# Fitting a minibinder to the helical surface of TraD

A helix that mixes arginines, aliphatic side chains and glycines poses an awkward chemical problem. Charged groups need water or polar partners, hydrocarbon tends to be buried, and glycine offers no side chain to grip. The site on the bacterial conjugal transfer protein TraD presented all of these to a 63-residue minibinder. Every structure and binding outcome described here was computed, and none came from an assay.

Target sequence: MRAWQVERRKRTRQLIELGGLVIKAGIVELTNDDRTTIYGAMLWMAAKLQSDEGEHARNLWTAKGRQTFDGERREEQMGGRA

Starting binder: MEKFDIEEVKEVLREYYEEGVNPHRFKFFPYFLALAYPDVTQEDLEELKKFINELIEEWEAAQ

Computed backbone of the complex, before any changes:
């Protein structure tokens, strides 16, 4: 019973964080909140990762994401709030 | 089969909020939740969206 509650809370956290990335990237506004379009874009991401260009795309996407996260980390540290 | 528990979900969102997470980032989460838990009702989703909006209002007032 407690084990499955721990896993349920962990899944909830994962869904919150994934949804946060969608918001942060501006996808909802760019697609006019069209869930079919967003799902299709995610399928294209998966196909790209499986392609011959997948490793290159992963490197580029990781670098872009890292650049954004590093900027946010500095602001959070300067903001001084927990 | 895992059961959906809206009070647990609200609790987790409140925890993120208290850790300083901007609640605007929660706005897409209900759509993922609906996909993960087929038993989630439209009433649960609307209650969750309302709760998220209340966190947003609280956040905006504190800025």
């Amino acid at each position: 019973m407690r084990a499955w509650q721990v896993e349920r809370r962990k899944r909830t956290r994962q869904l919150i964080e994934l949804g946060g990335l969608v918001i942060k990237a501006g996808i909802v506004e760019l697609t006019n909140d069209d869930r079919t379009t967003i799902y299709g874009a995610m399928l294209w991401m998966a196909a790209k990762l499986q392609s011959d260009e997948g490793e290159h795309a992963r490197n580029l996407w990781t670098a872009k994401g890292r650049q954004t996260f590093d900027g946010e980390r500095r602001e959070e540290q300067m903001g001084g709030r927990a | 089969m895992e059961k959906f528990d809206i009070e647990e979900v609200k609790e987790v969102l409140r925890e993120y909020y208290e850790e300083g997470v901007n609640p605007h980032r929660f706005k897409f989460f209900p759509y993922f939740l609906a996909l993960a838990y087929p038993d989630v009702t439209q009433e649960d989703l609307e209650e969750l969206k309302k709760f998220i909006n209340e966190l947003i209002e609280e956040w905006e007032a504190a800025q």

In the starting model, the binder's first helix paired Glu8 with target Arg8, and Glu11 and Glu15 with target Arg9. Binder Val12, Leu13 and Tyr16 gathered around target Ile16, while the second helix laid phenylalanines along the target from Leu15 to Ile23. Each step applied one or two swaps to the current lead, the best design so far.

## Step 1: E11Y and F26V

The E11Y/F26V variant showed reduced predicted binding. Binder Glu11 had formed a salt bridge with target Arg9, and binder Phe26 had rested against target Ile16. The variant could not be placed reliably, so lost charge pairing and the shorter reach of valine were only possible explanations. The starting design remained the current lead.

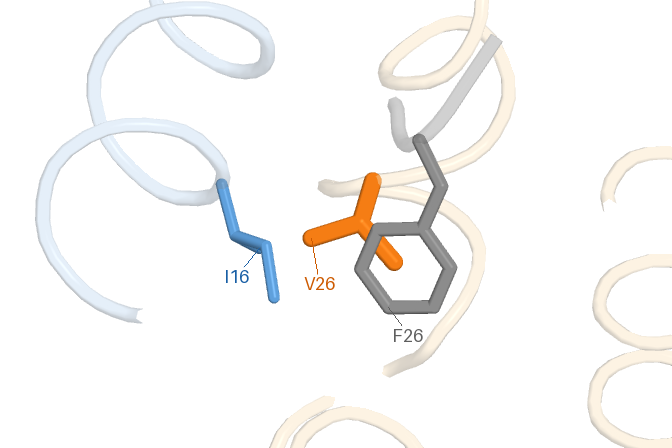
F26V beside target Ile16, with the old side chain in gray, the new one in orange and the target in blue. Only one of the repeated predictions is pictured each time, with dashes for its possible hydrogen bonds; only those that persist from model to model count as bonds in the text.

## Step 2: E11Y and F29M

Relative to the current lead, E11Y with F29M weakened the modelled association and was dropped. Binder Phe29 had covered target Leu15 and Ile16, and no dependable complex emerged for the variant. Flexible methionine may replace a flat ring poorly, although E11Y could have contributed both here and in the previous step.

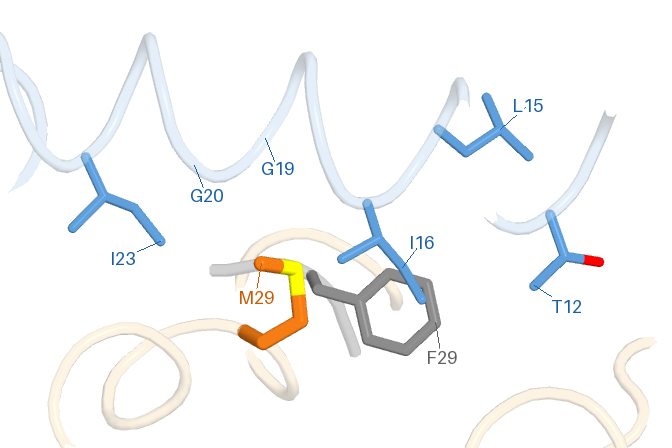
F29M among target residues including Thr12, Leu15 and Ile16.

## Step 3: Y16L

Y16L made predicted binding weaker and was not kept. In the binder's first helix, Tyr16 had lain against target Arg13, Ile16 and Glu17, hydrogen bonding to the last. Leucine has neither ring nor hydroxyl, which may explain the loss, but the variant's placement was too uncertain to read.

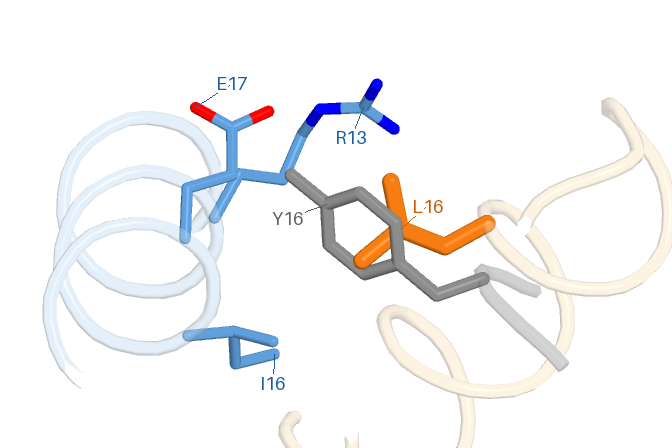
Y16L with target Arg13, Ile16 and Glu17.

## Step 4: E15R and E19K

On this prediction, E15R with E19K would make binding much weaker. Binder Glu15 had paired with target Arg9, whereas binder Glu19 had no consistent partner. The variant gave no trustworthy bound structure and was discarded. Turning acids into bases near an arginine-rich surface plausibly replaced attraction with repulsion.

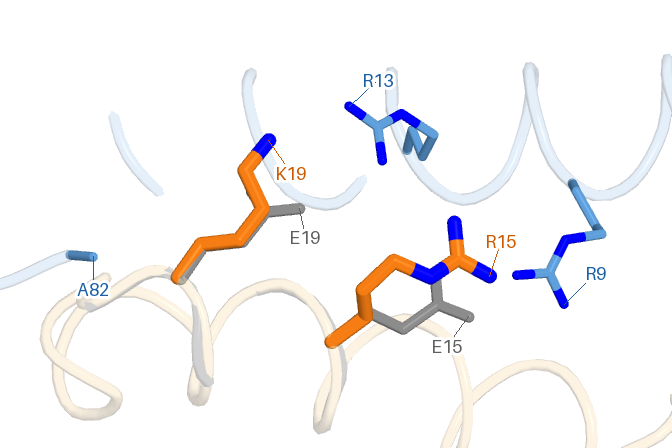
E15R and E19K superimposed on the earlier design's pose, with target Arg9, Arg13 and Ala82.

## Step 5: E11N and Y37E

E11N and Y37E, when placed in the current lead, left computed binding about where it was. Binder Asn11 gave up the salt bridge to target Arg9, and binder Glu8 stopped packing against that arginine. Meanwhile Glu37, in a binder loop, formed a salt bridge with target Arg11, which tyrosine had only grazed. Gain and loss may have cancelled, and neither swap was kept.

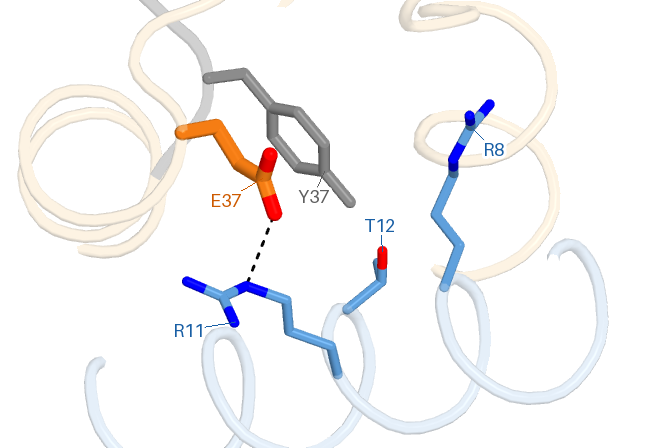
Y37E near target Arg8, Arg11 and Thr12.

## Step 6: Y37F

In this model, Y37F appeared to leave the binder no better or worse at binding. The new ring settled against target Arg8 and Arg11, but binder Tyr31 lost its hydrogen bond to target Arg35. Extra local contact need not improve a whole interface, and the current lead stood.

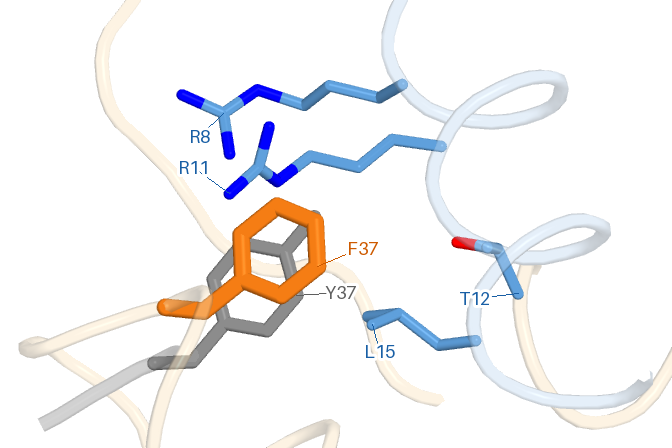
Y37F with target Arg8, Arg11, Thr12 and Leu15.

## Step 7: E15R and F28D

The E15R/F28D variant showed greatly reduced predicted binding and was set aside. Binder Phe28 had occupied a largely nonpolar patch formed by target Gly19, Val22, Ile23, Val28, Arg35 and Ile38. Burying aspartate there would probably be costly, while E15R again reversed a charge facing target Arg9. No reliable complex was obtained, and the two effects could not be separated.

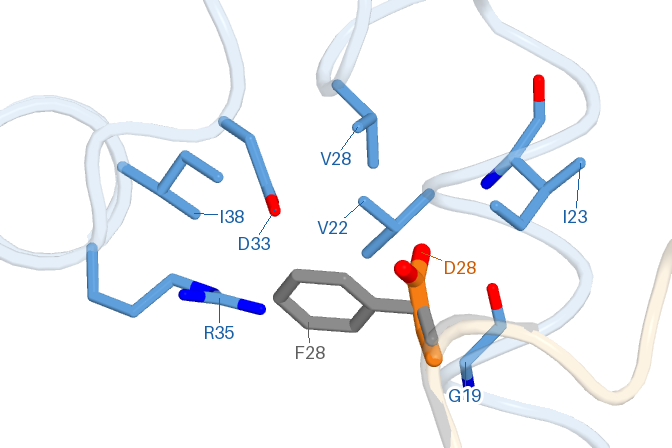
F28D superimposed on the earlier design's pose, among target residues including Val22, Ile23, Val28 and Ile38.

## Step 8: G20E

Relative to the current lead, G20E did not appreciably alter the predicted association. Neither glycine nor glutamate at this binder loop position made lasting contact with the target, which fitted the neutral result. The glycine stayed.

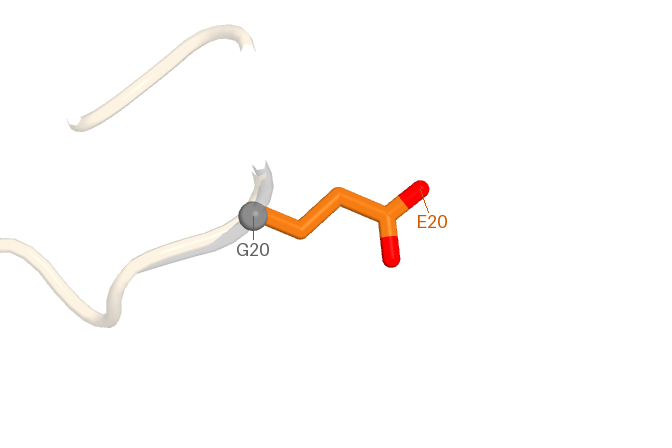
G20E with the old binder superimposed on the new pose and no target residue near enough to draw.

## Step 9: V12E and F29V

V12E with F29V made modelled binding weaker and was not adopted. Binder Val12 had touched target Thr12 and Ile16, the latter shared with binder Phe29. The variant's position was unresolved, but adding a charge and removing a ring probably degraded the nonpolar cover over that isoleucine.

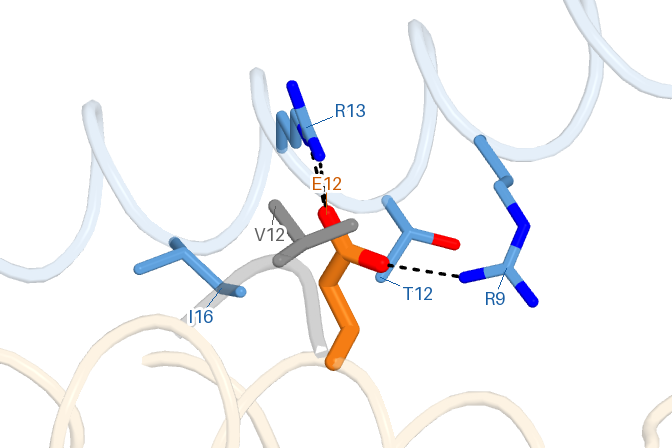
V12E with target Arg9, Thr12, Arg13 and Ile16.

## Step 10: E2P and F32L

On this prediction, E2P with F32L would make binding much stronger, and the variant became the current lead. Near the binder's N-terminus, Glu2's salt bridge to target Arg11 gave way to a backbone hydrogen bond from Pro2 to target Arg8. Binder Leu32 kept the phenylalanine's contacts with target Leu15 and Leu18 but shed Gly19, Val22 and Met42. Binder Tyr31 also lost its hydrogen bond to target Arg35.

These contacts did not readily explain so large a gain. Proline may have steadied the terminus, or leucine may have seated the second helix better, but neither swap was tested alone.

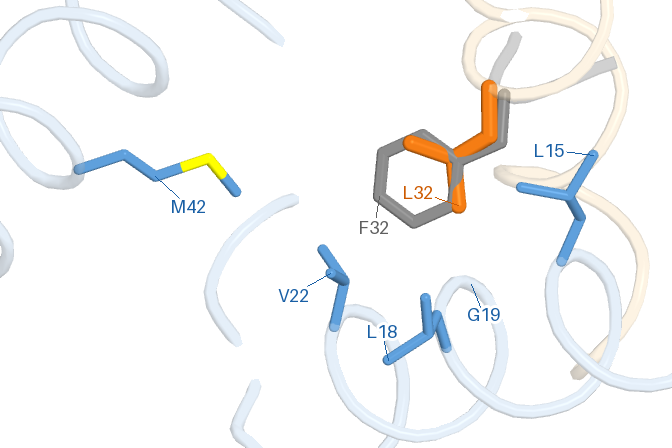
F32L with target Leu15, Leu18, Gly19, Val22 and Met42.

## Step 11: Y16W

Y16W, when placed in the current lead, shifted predicted binding very unfavorably. Tryptophan still lay against target Arg13, Ile16 and Glu17, but the hydrogen bond to Glu17 was gone. Together with Y16L, this suggested that hydrophobic bulk alone was insufficient and that tyrosine's hydroxyl or shape mattered. Binder Tyr16 was retained.

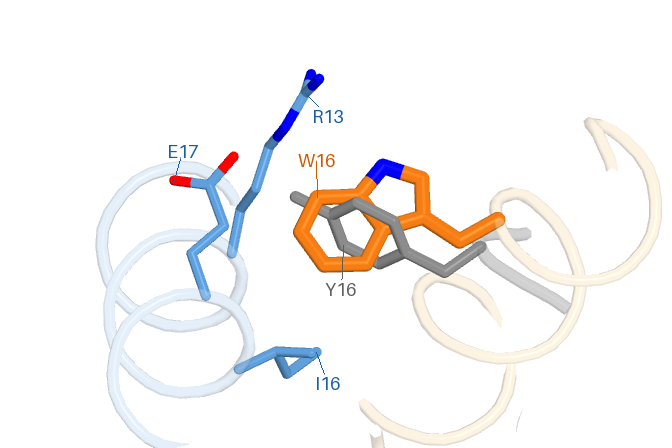
Y16W beside target Arg13, Ile16 and Glu17.

## Step 12: F4Y and E8R

In this model, F4Y with E8R appeared to leave the binder far worse at binding, and both were dropped. Binder position 4 only brushed target Arg8 with either ring. Binder Glu8 had formed a salt bridge with target Arg8 and leaned on Arg9, whereas its replacement scarcely reached target Gln5 and Arg9. Elsewhere, binder Tyr37 gained a hydrogen bond to target Arg11, and binder Arg25 lost its packing against target Lys24. Charge reversal seemed the likelier cause, though it was not isolated.

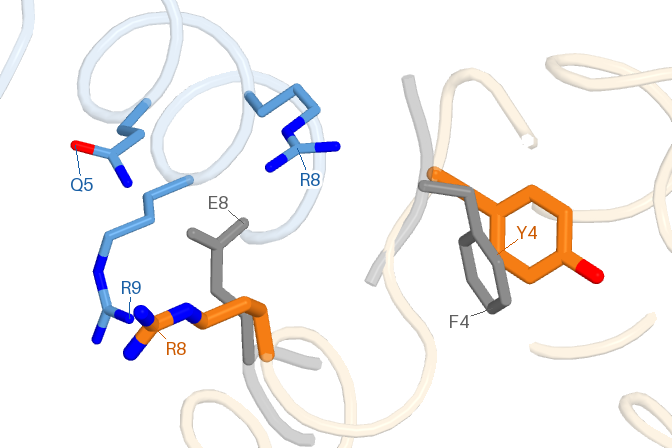
E8R and F4Y with target Gln5, Arg8 and Arg9.

## Step 13: F29V and L32R

The F29V/L32R variant showed sharply reduced computed binding and was rejected. Binder Phe29 had contacted target Thr12, Leu15 and Ile16, and binder Leu32 had met target Leu15 and Leu18. No convincing arrangement was found afterward. Shrinking one side chain and charging the other probably spoiled the packing around target Leu15.

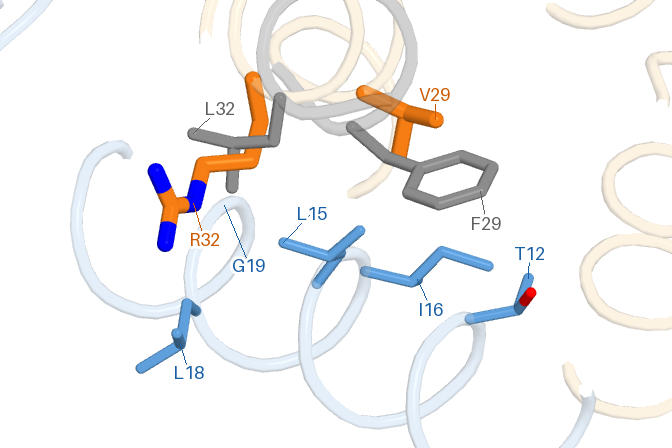
L32R and F29V among target residues including Leu15, Ile16 and Leu18.

## Step 14: Y16K and F28T

Relative to the current lead, Y16K with F28T greatly weakened the predicted association, so neither was carried forward. Each of these binder helices lost an aromatic ring, the first beside target Ile16 and Glu17, the second beside target Val22 and Ile23. Reduced packing was a reasonable inference, although the variant's contacts could not be established.

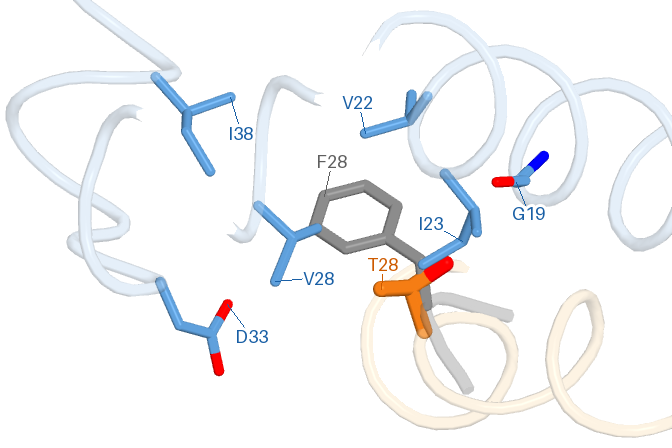
F28T superimposed on the earlier design's pose, near target residues including Val22, Ile23 and Val28.

## Step 15: R25Y

R25Y made predicted binding stronger and joined the current lead. In the binder's second helix, Arg25 had touched target Lys24, holding positive charges close together. Tyrosine kept that contact and also reached target Ile23. This lone swap earned the credit, probably by relieving repulsion while adding nonpolar packing.

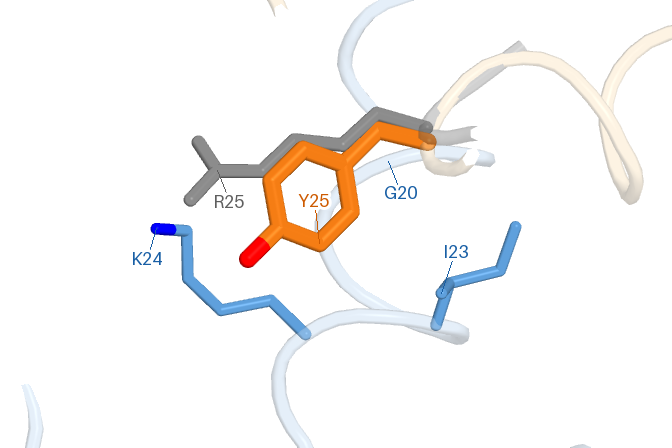
R25Y with target Gly20, Ile23 and Lys24.

## Step 16: Y31K and L32F

On this prediction, Y31K with L32F would make binding much weaker. Binder Tyr31 had hydrogen bonded to target Asp33 and rested against Asp33 and Arg35, whereas lysine offered only a salt bridge to Asp33. The restored binder Phe32 touched target Leu18, Gly19 and Val22 but missed Leu15. Binder Val12 also traded target Arg9 for Arg13, hinting at a shifted fit. The result was consistent with a preference for leucine at position 32 without proving it, and both swaps were abandoned.

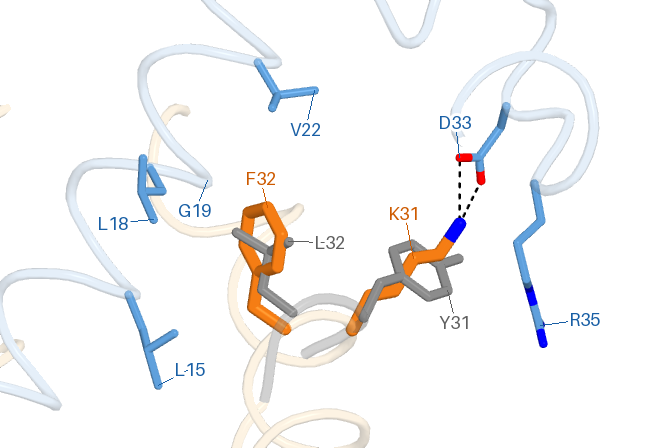
L32F and Y31K with target residues including Leu15, Leu18, Asp33 and Arg35.

## Step 17: Y25A and F26W

Y25A and F26W, when placed in the current lead, shifted modelled binding unfavorably and were not kept. Binder Ala25 merely skimmed target Gly19, Gly20 and Ile23, losing tyrosine's packing against Ile23 and Lys24. Binder Trp26 contacted target Ile16 as phenylalanine had. The missing tyrosine ring was the more visible change, but tryptophan's bulk could also have mattered.

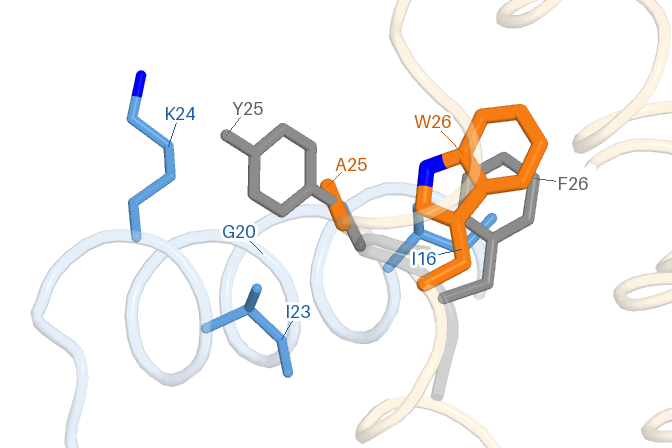
Y25A and F26W with target Ile16, Gly20, Ile23 and Lys24.

## Step 18: K3G and F28Y

In this model, K3G with F28Y appeared to leave the binder better at binding, and both entered the current lead. Binder position 3 made only glancing contact with target Arg8 before and after. Binder Tyr28 kept target Gly19, Val22, Ile23 and Val28, lost Ile38, and added hydrogen bonds to Asp33 and Arg35. A hydroxyl reaching the polar rim of a nonpolar patch could explain the gain, though a contribution from glycine was not excluded.

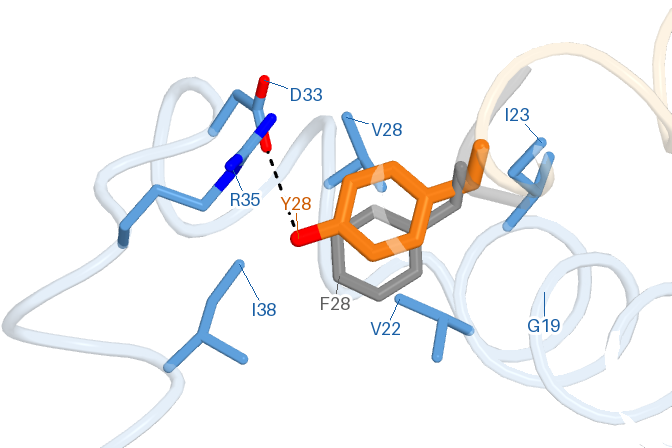
F28Y with target residues including Val22, Ile23, Asp33 and Arg35.

## The design carrying E2P, K3G, R25Y, F28Y and F32L

The best design overall combined these five swaps. It was predicted to bind far better than the start, and its interface was modelled with confidence. In that complex, binder Pro2 rested against target Trp4.

Final binder: MPGFDIEEVKEVLREYYEEGVNPHYFKYFPYLLALAYPDVTQEDLEELKKFINELIEEWEAAQ

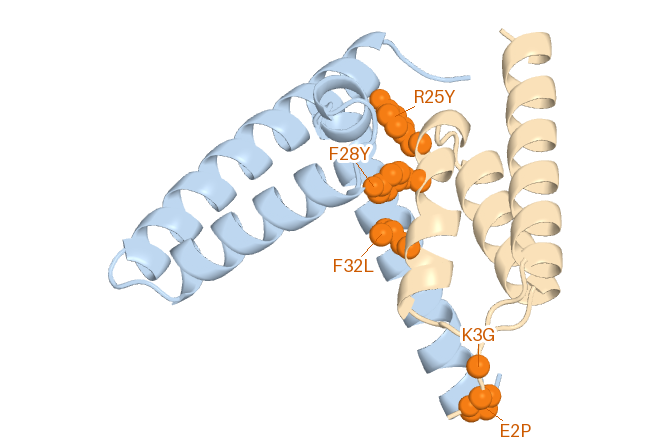
The final complex, with the target in pale blue, the binder in pale orange and side chains that differ from the start as orange spheres.

## What TraD wants from a binder

The predictions favored an acidic first helix, with binder Glu8, Glu11 and Glu15 facing target Arg8, Arg9 and Arg13. Variants with arginine at binder position 8 or 15 fared much worse, always alongside another swap, while asparagine at position 11 was tolerated together with Y37E.

At the center, they favored nonpolar side chains: binder Val12, Leu13, Phe26 and Phe29 around target Ile16, and binder Phe29, Leu32 and Ala36 over target Leu15. Paired swaps that introduced charge or shrank Phe26 or Phe29 lost ground, so both kinds of change looked best avoided. Larger was not always better, since the strongest predicted binders had leucine at position 32.

Where nonpolar surface met charged residues, the predictions favored tyrosine. Binder Tyr16 hydrogen bonded to target Glu17 and outperformed both leucine and tryptophan. Binder Tyr25 covered target Ile23 and Lys24 without arginine's like charge. Binder Tyr28 combined ring packing with hydrogen bonds to target Asp33 and Arg35, at a position where variants bearing small polar or acidic side chains were predicted to bind poorly.